The target was a bacterial acylphosphatase.

Target sequence: MIRYHIIVQGRVQGVGFRYFVQYTASLLNITGTATNLDNGDVEIFAQGDNEHVDAFLARVKRGNGFSRVIECKVEELPSLEKEKSFRIV

Starting nanobody (VHH), numbered sequentially along the chain: EVQLVESGGGVVQPGGSLRLSCAASGFTIIPEVMYWYRQAAGIERELIASISFDGSTKYVDSVKGRFTISRDNSENTMYLQMNSLRAEDTGLYYCAAITIDGFAPDPVKTYWGQGTLVTVSS

The predicted pose of the binder on its target:
């Protein structure tokens, strides 16, 4: 079980990116949140099994064909207990 | 049929080097992440290194600076260069891969190889 704080920079707002992130999270049993920031970035908290979180991050960096991910800043955080879903907030 | 086949294991003296290969065949999509695991006798299998499709790598502390994971997307092969080998590095080395196919009814699949034995001894 690992938790990441991810800041995604690029053309990532207004292009369905947070829904893509939530869908990817559902496939990999990732819990957390995705939030549009005022500066145009997307902030993601993602928690799950180590292998699944790695696959999630790799997929998010690829984007959804309408987004352009330029950079991801990733920081490991302590895991939360009993987080149940991945939400867009 | 999807297969991962490891090779390059063998017997080497402490301080020596080995290069492991993991040949991937039958994949219709590029794995999101590929992994090297090792398992010593009587111990649970441990992840030691990973590489994403974009070349990003991760290592556990015990191998950092001694092992290098790499990936050749054109040959669909992953490598593990192992330098400065120690007796503690002895074990079965497995490769693994995760694929994500949103069109499949089971969209996330994990694949394992059979392992290649590395023995570090005098």
């Amino acid at each position: 079980m690992i938790r990441y704080h991810i800041i995604v920079q690029g053309r990532v707002q207004g292009v369905g990116f947070r829904y893509f992130v939530q869908y990817t999270a559902s496939l990999l049993n990732i819990t957390g949140t995705a939030t549009n920031l005022d500066n145009g970035d997307v902030e993601i908290f993602a928690q799950g099994d180590n292998e699944h979180v790695d696959a999630f991050l790799a997929r998010v960096k690829r984007g959804n064909g309408f987004s352009r991910v330029i950079e991801c800043k990733v920081e490991e955080l302590p895991s939360l207990e009993k987080e149940k879903s991945f939400r867009i907030v | 049929e999807v297969q991962l086949v490891e090779s390059g294991g063998g017997v080497v003296q402490p301080g020596g080097s080995l290069r492991l290969s993991c040949a991937a065949s039958g994949f219709t999509i590029i794995p999101e992440v590929m992994y090297w695991y090792r398992q010593a006798a009587g111990i649970e299998r441990e992840l030691i290194a990973s590489i994403s499709f974009d070349g990003s790598t991760k290592y556990v502390d015990s191998v950092k600076g001694r092992f290098t994971i790499s990936r050749d997307n054109s040959e669909n092969t992953m490598y593990l260069q192992m330098n400065s080998l120690r007796a503690e590095d002895t074990g079965l080395y497995y490769c693994a891969a995760i694929t994500i196919d949103g069109f499949a009814p089971d969209p996330v699949k994990t694949y394992w190889g059979q392992g290649t034995l590395v023995t570090v001894s005098s």

All structures and binding effects described here were computed, and none was measured.

## Variant 1: G102F

Gly102, in the binder's CDR3, only grazed the target's Tyr23. Replacing it with phenylalanine was expected to enhance affinity greatly, and this variant became the parent sequence. The ring lay against the target's Phe20, Tyr23, Leu27 and Arg59. Covering this largely hydrophobic patch probably outweighed the loss of a salt bridge from binder Glu32 to Arg59.

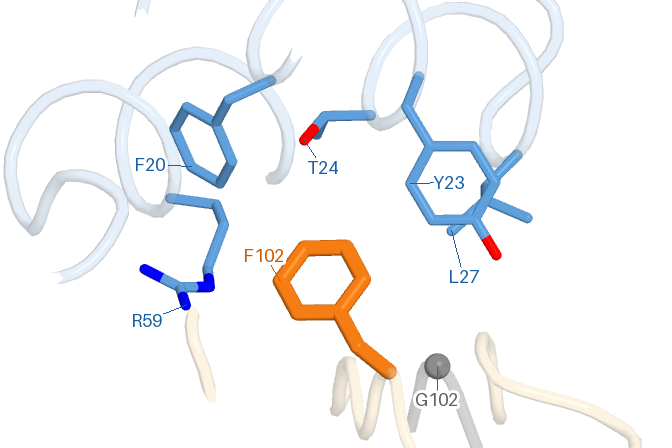
G102F, with the old residue in gray, the new one in orange, and target Phe20, Tyr23, Thr24, Leu27 and Arg59 in blue. The close-ups each come from a single predicted structure, whose polar contacts are dashed; some don't hold up in repeat predictions, and the text doesn't count them.

## Variant 2: P107L

Pro107 in CDR3 rested on the target's Leu27. With leucine there, the variant underperformed the parent sequence in silico. Leucine kept that contact and binder Ile100 gained one with target Ala55, so the contacts did not explain the decline.

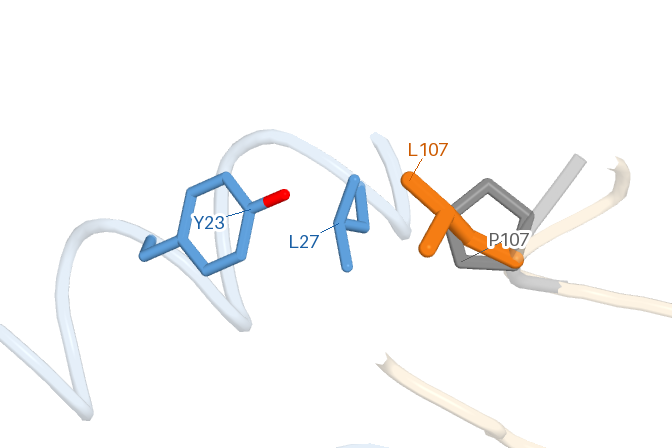
P107L beside target Tyr23 and Leu27.

## Variant 3: V33R

Val33 in CDR1 sat against the target's Asp54 and Ala55. Mutation to arginine was expected to reduce affinity. Arginine touched the same pair, but binder Ser50 lost its hydrogen bond to target Asp54, and binder Glu32 and Lys58 lost some packing. The long side chain may have crowded its neighbors.

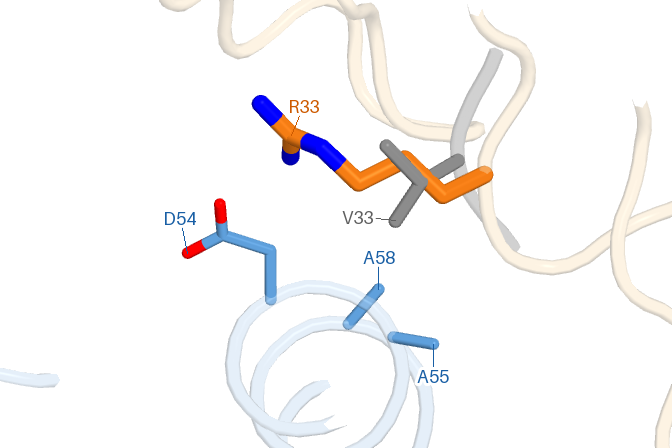
V33R with target Asp54, Ala55 and Ala58.

## Variant 4: F102L

The binder's Phe102, which covered target Phe20, Tyr23, Leu27 and Arg59, was changed to leucine. Predicted affinity stayed about the same, and phenylalanine was retained. Leucine missed Leu27 but reached the other three, and its backbone hydrogen-bonded to Tyr23. Hydrophobic bulk seemed to matter more here than aromaticity.

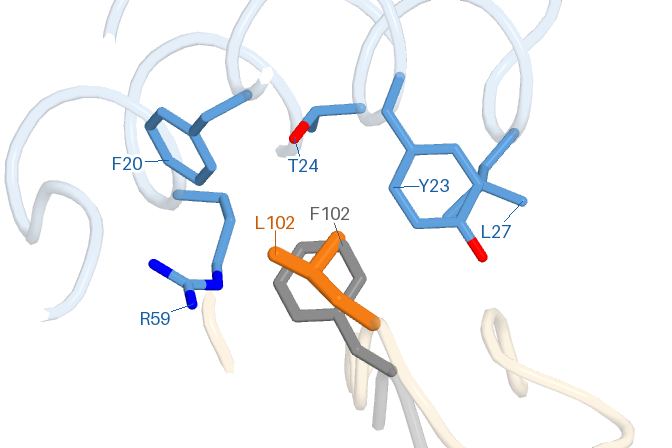
F102L among target Phe20, Tyr23, Leu27 and Arg59.

## Variant 5: I100V

Ile100 in CDR3 spanned the target's Leu28 and Arg59. Shortening it to valine gave a variant that underperformed in silico. Valine held no stable contact with the target, although binder Glu32 regained its salt bridge to Arg59. Isoleucine's extra carbon apparently provided the reach needed here.

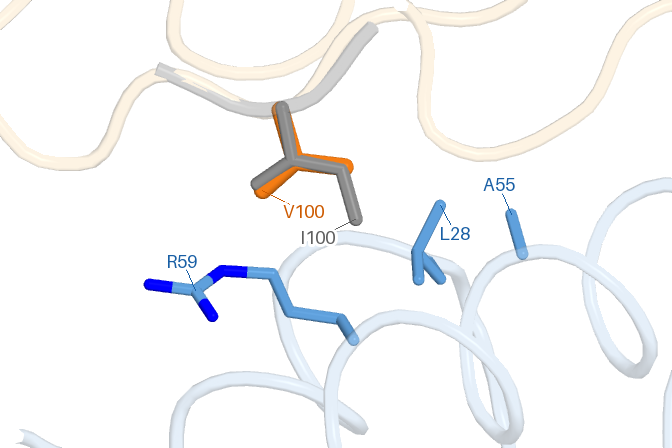
I100V near target Leu28, Ala55 and Arg59.

## Variant 6: F53Y+V108I

Phe53 in CDR2 leaned on the target's Arg62, and Val108 in CDR3 on its Leu27 and Leu28. The double mutation made little difference in silico and was not kept. Both new residues preserved those contacts, as might suit such conservative changes. Binder Glu32 and Ile100 gained polar bonds to target Arg59, while Ile100 lost touch with Leu28.

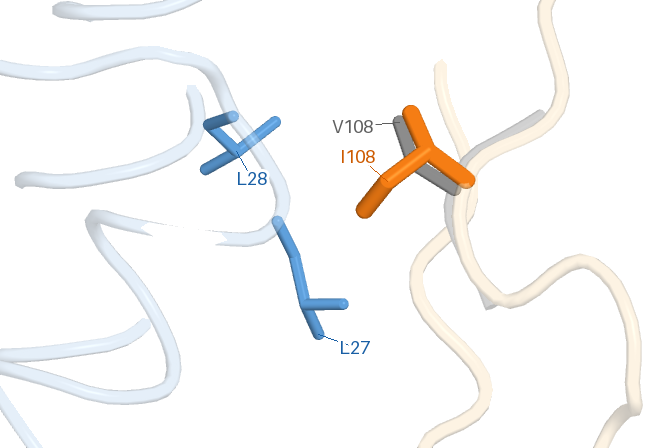
V108I against target Leu27 and Leu28.

## Variant 7: P107Q

Glutamine replaced the binder's Pro107, which lay on target Leu27. The variant roughly matched the parent sequence in silico, so proline stayed. Glutamine still touched Leu27 and added a hydrogen bond to target Tyr23, perhaps offsetting the loss of one between binder Ser50 and target Asp54.

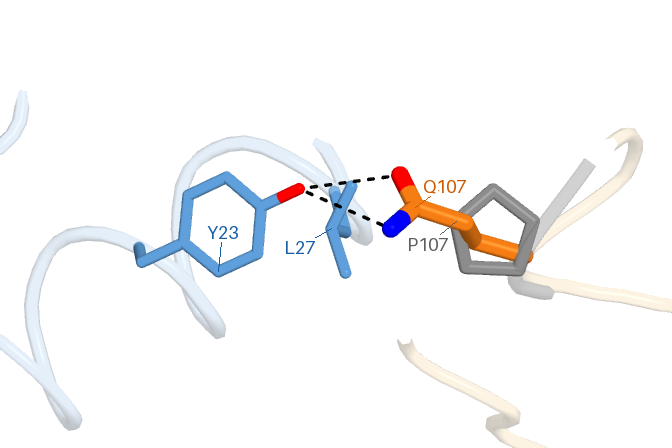
P107Q next to target Tyr23 and Leu27.

## Variant 8: I98F

Ile98 in CDR3 nestled against the target's Glu51 and Ala55. Phenylalanine was expected to reduce affinity sharply. The ring met target Leu28, His52 and Ala55, while binder Glu32, Tyr37 and Ser50 each lost a contact. Although Glu32 regained its bridge to target Arg59, the ring was probably too bulky for this site.

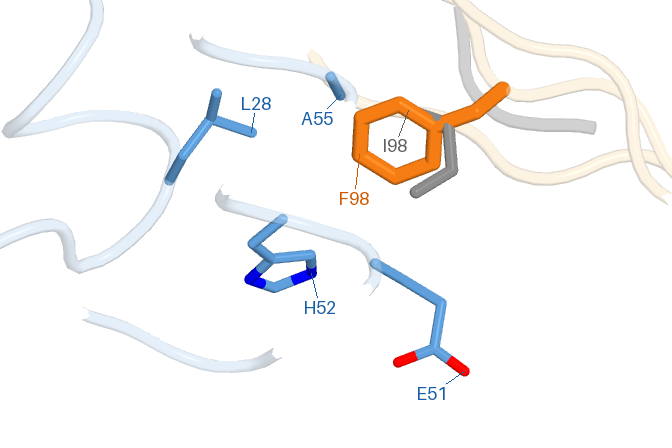
I98F among target Leu28, Glu51, His52 and Ala55.

## Variant 9: K58Y+P107L

Lys58 in CDR2 formed a hydrogen bond with target Tyr4 and a salt bridge with target Asp54, while binder Pro107 touched target Leu27. This pair of mutations underperformed by a wide margin in silico, and the binder could not be placed reliably on the target. P107L alone had cost less, suggesting that removing the lysine's charge added to the damage.

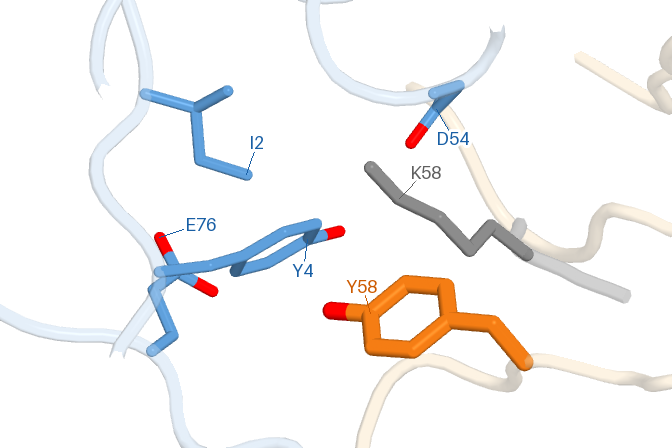
K58Y with target Ile2, Tyr4, Asp54 and Glu76.

## Variant 10: F53W

The binder's Phe53 contacted only Arg62 on the target. Tryptophan outperformed it in silico and joined Phe102 in the parent sequence. The indole spread across target Ala58, Lys61 and Arg62 and hydrogen-bonded to the Ala58 backbone. Its broad face likely suited the long aliphatic stems of the two basic residues.

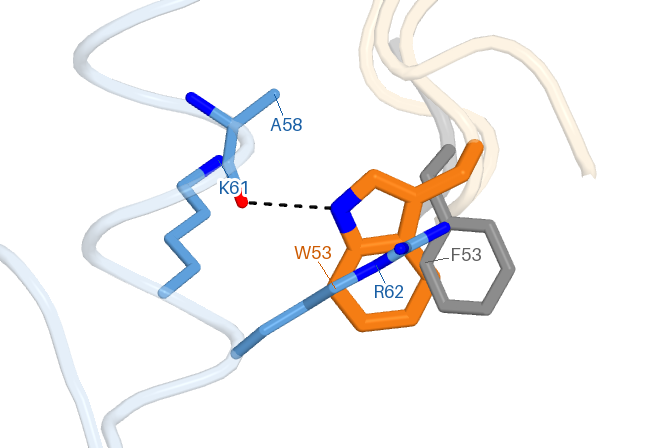
F53W against target Ala58, Lys61 and Arg62.

## Variant 11: W53E

The binder's new Trp53, lying over target Ala58, Lys61 and Arg62, was mutated to glutamate. The change was expected to reduce affinity. Glutamate merely brushed Arg62, suggesting that a complementary charge could not replace the ring's packing and hydrogen bond.

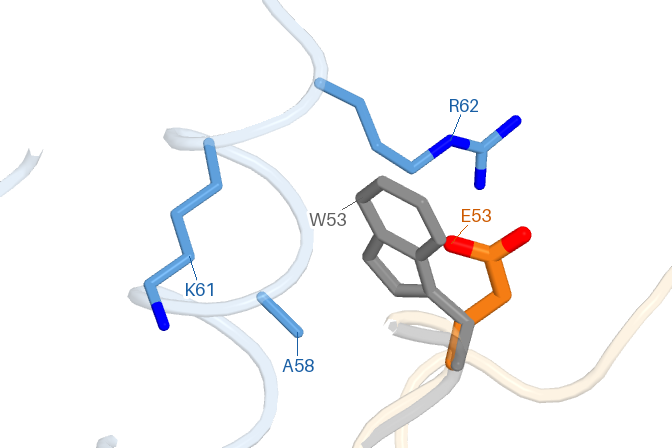
W53E near target Ala58, Lys61 and Arg62.

## Variant 12: I30L+S56R

Ile30 in CDR1 had a marginal contact with target Arg62, and Ser56 in CDR2 hydrogen-bonded to target Lys61. Together, the mutations left predicted affinity essentially unchanged, and neither was carried forward. The Leu30 backbone bonded to Arg62, while Arg56 engaged target Tyr4, Asp54 and Leu57. Repulsion from the nearby Lys61 and the loss of binder Ser50's hydrogen bond may have canceled these gains.

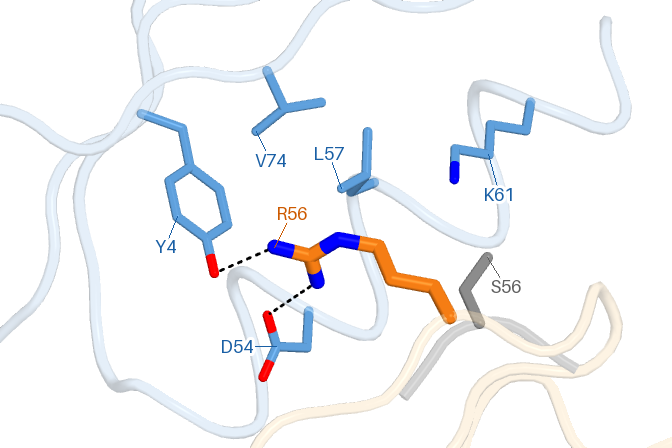
S56R among target Tyr4, Asp54, Leu57 and Lys61.

## Variant 13: E32W+K58F

Glu32 in CDR1 formed salt bridges with target Arg59 and Arg62, and binder Lys58 bonded to target Tyr4 and Asp54. Making both aromatic was expected to reduce affinity severely. No trustworthy binding geometry emerged. Losing charge pairs at two sites was a plausible cause, though the mutations' effects could not be separated.

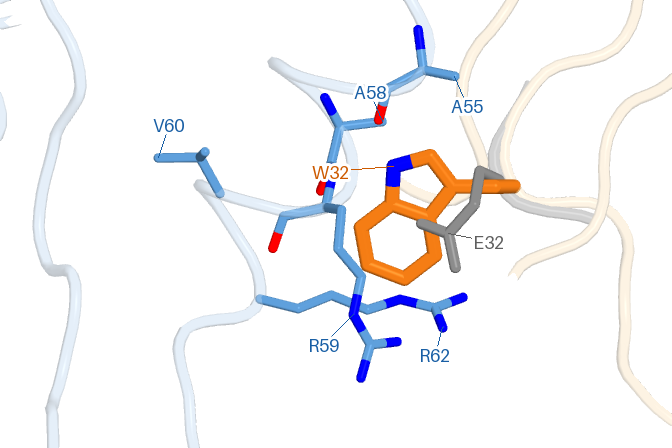
E32W, laid onto the parent's pose, with target Ala55, Ala58, Arg59 and Arg62.

## Variant 14: W53S

Serine took the place of binder Trp53, which covered target Ala58, Lys61 and Arg62. In silico, this variant underperformed the parent sequence. Serine scarcely reached Ala58 and Arg62, and binder Ser50 lost its bond to target Asp54. The side chain was probably too small to cover this stretch of helix.

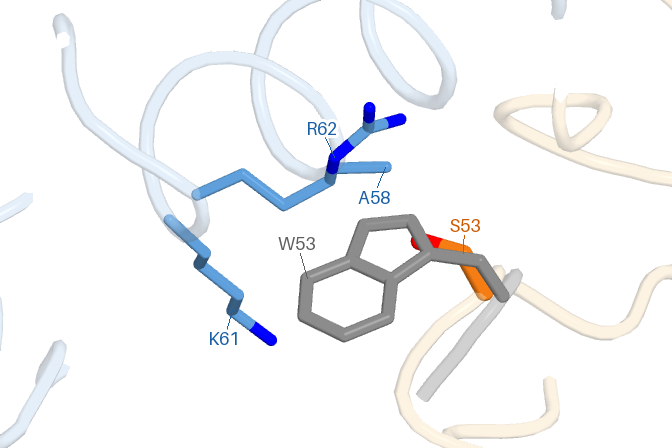
W53S beside target Ala58, Lys61 and Arg62.

## Variant 15: I98R

The binder's Ile98, in contact with target Glu51 and Ala55, was changed to arginine. A large reduction in affinity was expected. Arginine kept the Ala55 contact and hydrogen-bonded to the Glu51 backbone, but formed no salt bridge. Burying a long, charged side chain without a partner likely cost more than that bond returned.

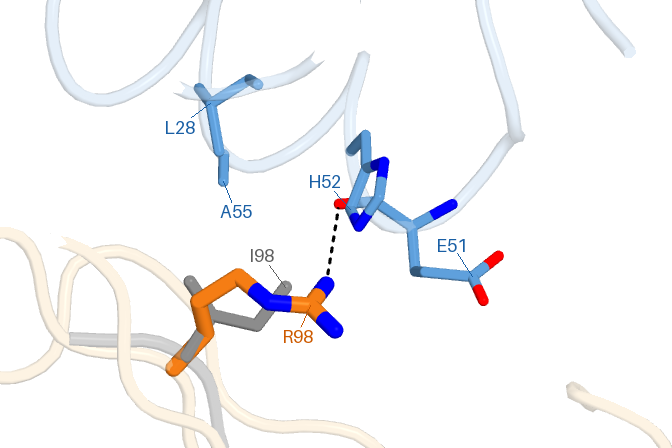
I98R with target Leu28, Glu51, His52 and Ala55.

## Variant 16: W53H

Binder Trp53 combined broad packing with a hydrogen bond to the backbone of target Ala58. Histidine underperformed it in silico. The smaller ring preserved that bond and the contact with target Arg62, but no longer packed against Ala58 or Lys61. This pointed to surface coverage as an important part of tryptophan's advantage.

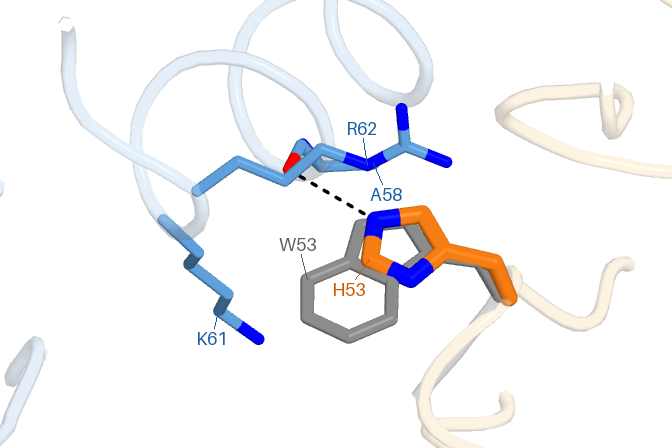
W53H alongside target Ala58, Lys61 and Arg62.

## Variant 17: K58R+I98L

Binder Lys58 bonded to target Tyr4 and Asp54, while binder Ile98 touched target Glu51 and Ala55. The combined mutations were expected to enhance affinity, and both entered the parent sequence. Arg58 gave up the Tyr4 bond but kept the salt bridge and packed against target Asn50 and Asp54. Leu98 retained only Ala55, and the binder's framework Leu47 gained contacts with Asn50 and Glu51. The surfaces may have fitted more closely, but neither mutation could be credited alone.

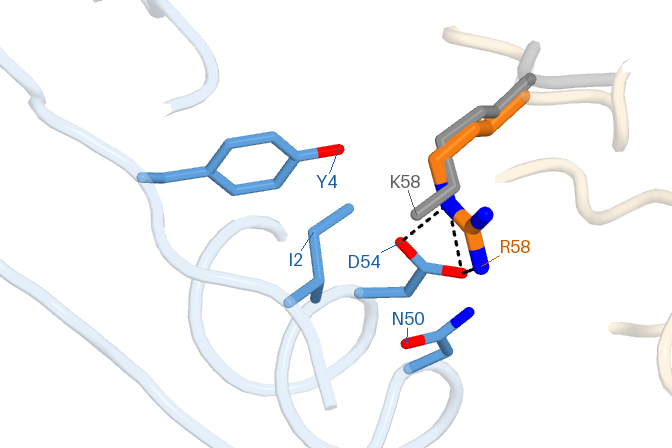
K58R with target Ile2, Tyr4, Asn50 and Asp54.

## Variant 18: Y35R

Tyr35 in CDR1 lay against target Glu51 and hydrogen-bonded to its backbone. The arginine variant underperformed heavily in silico. Arginine kept both interactions, and the mixed gains and losses elsewhere offered no clear explanation. A flexible, charged chain may have been a poor substitute for a rigid ring within the interface.

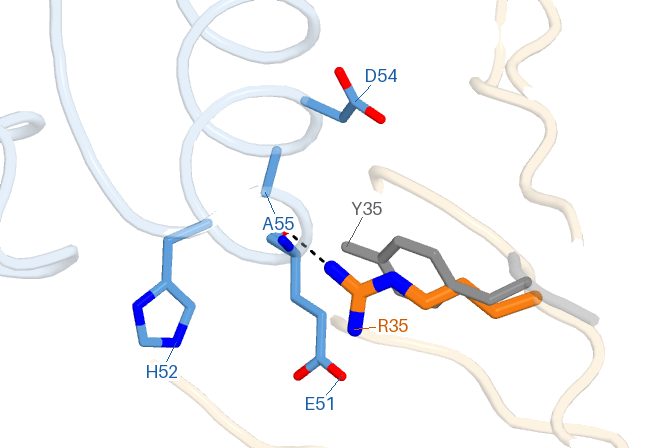
Y35R near target Glu51, His52, Asp54 and Ala55.

## Variant 19: P107F

The binder's Pro107, resting on target Leu27, was mutated to phenylalanine. This was expected to reduce affinity. The ring reached nothing beyond Leu27, and binder Phe102 lost contact with target Arg59, possibly because the mutation disturbed the shape of CDR3.

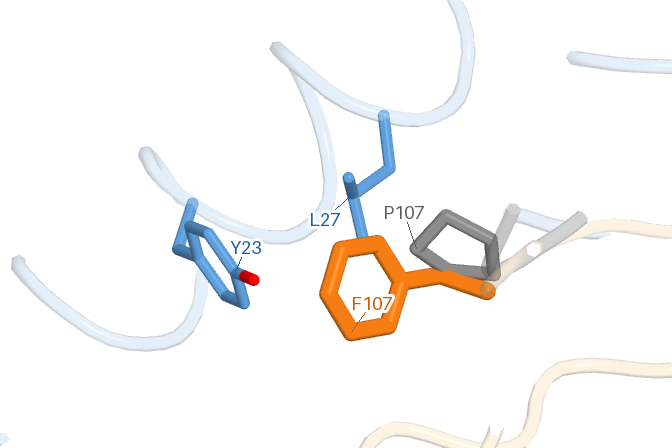
P107F beside target Tyr23 and Leu27.

## The resulting design

The best design overall carried F53W+K58R+I98L+G102F. It far outperformed the starting nanobody in silico, and its interface was predicted with confidence.

Final sequence: EVQLVESGGGVVQPGGSLRLSCAASGFTIIPEVMYWYRQAAGIERELIASISWDGSTRYVDSVKGRFTISRDNSENTMYLQMNSLRAEDTGLYYCAALTIDFFAPDPVKTYWGQGTLVTVSS

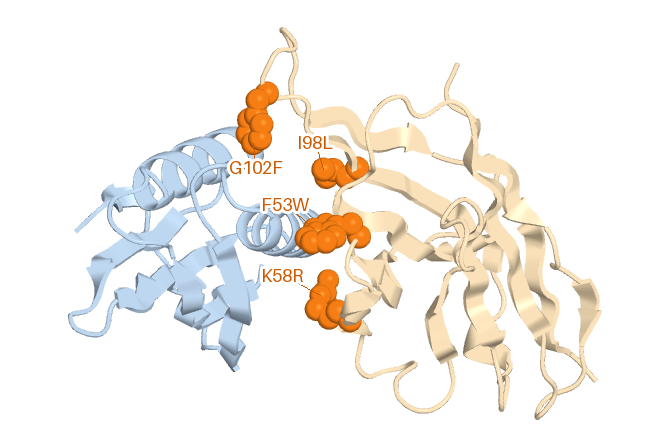
The whole final complex, with the target in pale blue, the binder in pale orange and the side chains that differ from the start as orange spheres.

## What this target wants from a binder

The predictions favored hydrophobic CDR3 residues over the target's helical patch of Phe20, Tyr23, Leu27 and Leu28: phenylalanine or leucine at binder position 102, and isoleucine rather than valine at 100. Position 107 accepted proline or glutamine, but fared worse with leucine or phenylalanine. Against target Ala58, Lys61 and Arg62, tryptophan was the best residue tried at binder position 53.

The favored designs also paired charges, with binder Glu32 facing target Arg59 and Arg62, and a basic residue at binder position 58 facing target Asp54. Variants with an aromatic residue at 58, each carrying a second mutation, had much lower predicted affinity.

Around target Glu51 and Ala55, the predictions preferred uncharged side chains that fitted the available space: binder Val33, Tyr35, and leucine or isoleucine at 98. They argued against phenylalanine at 98, and against arginine at any of these three positions, despite the acidic target residues nearby.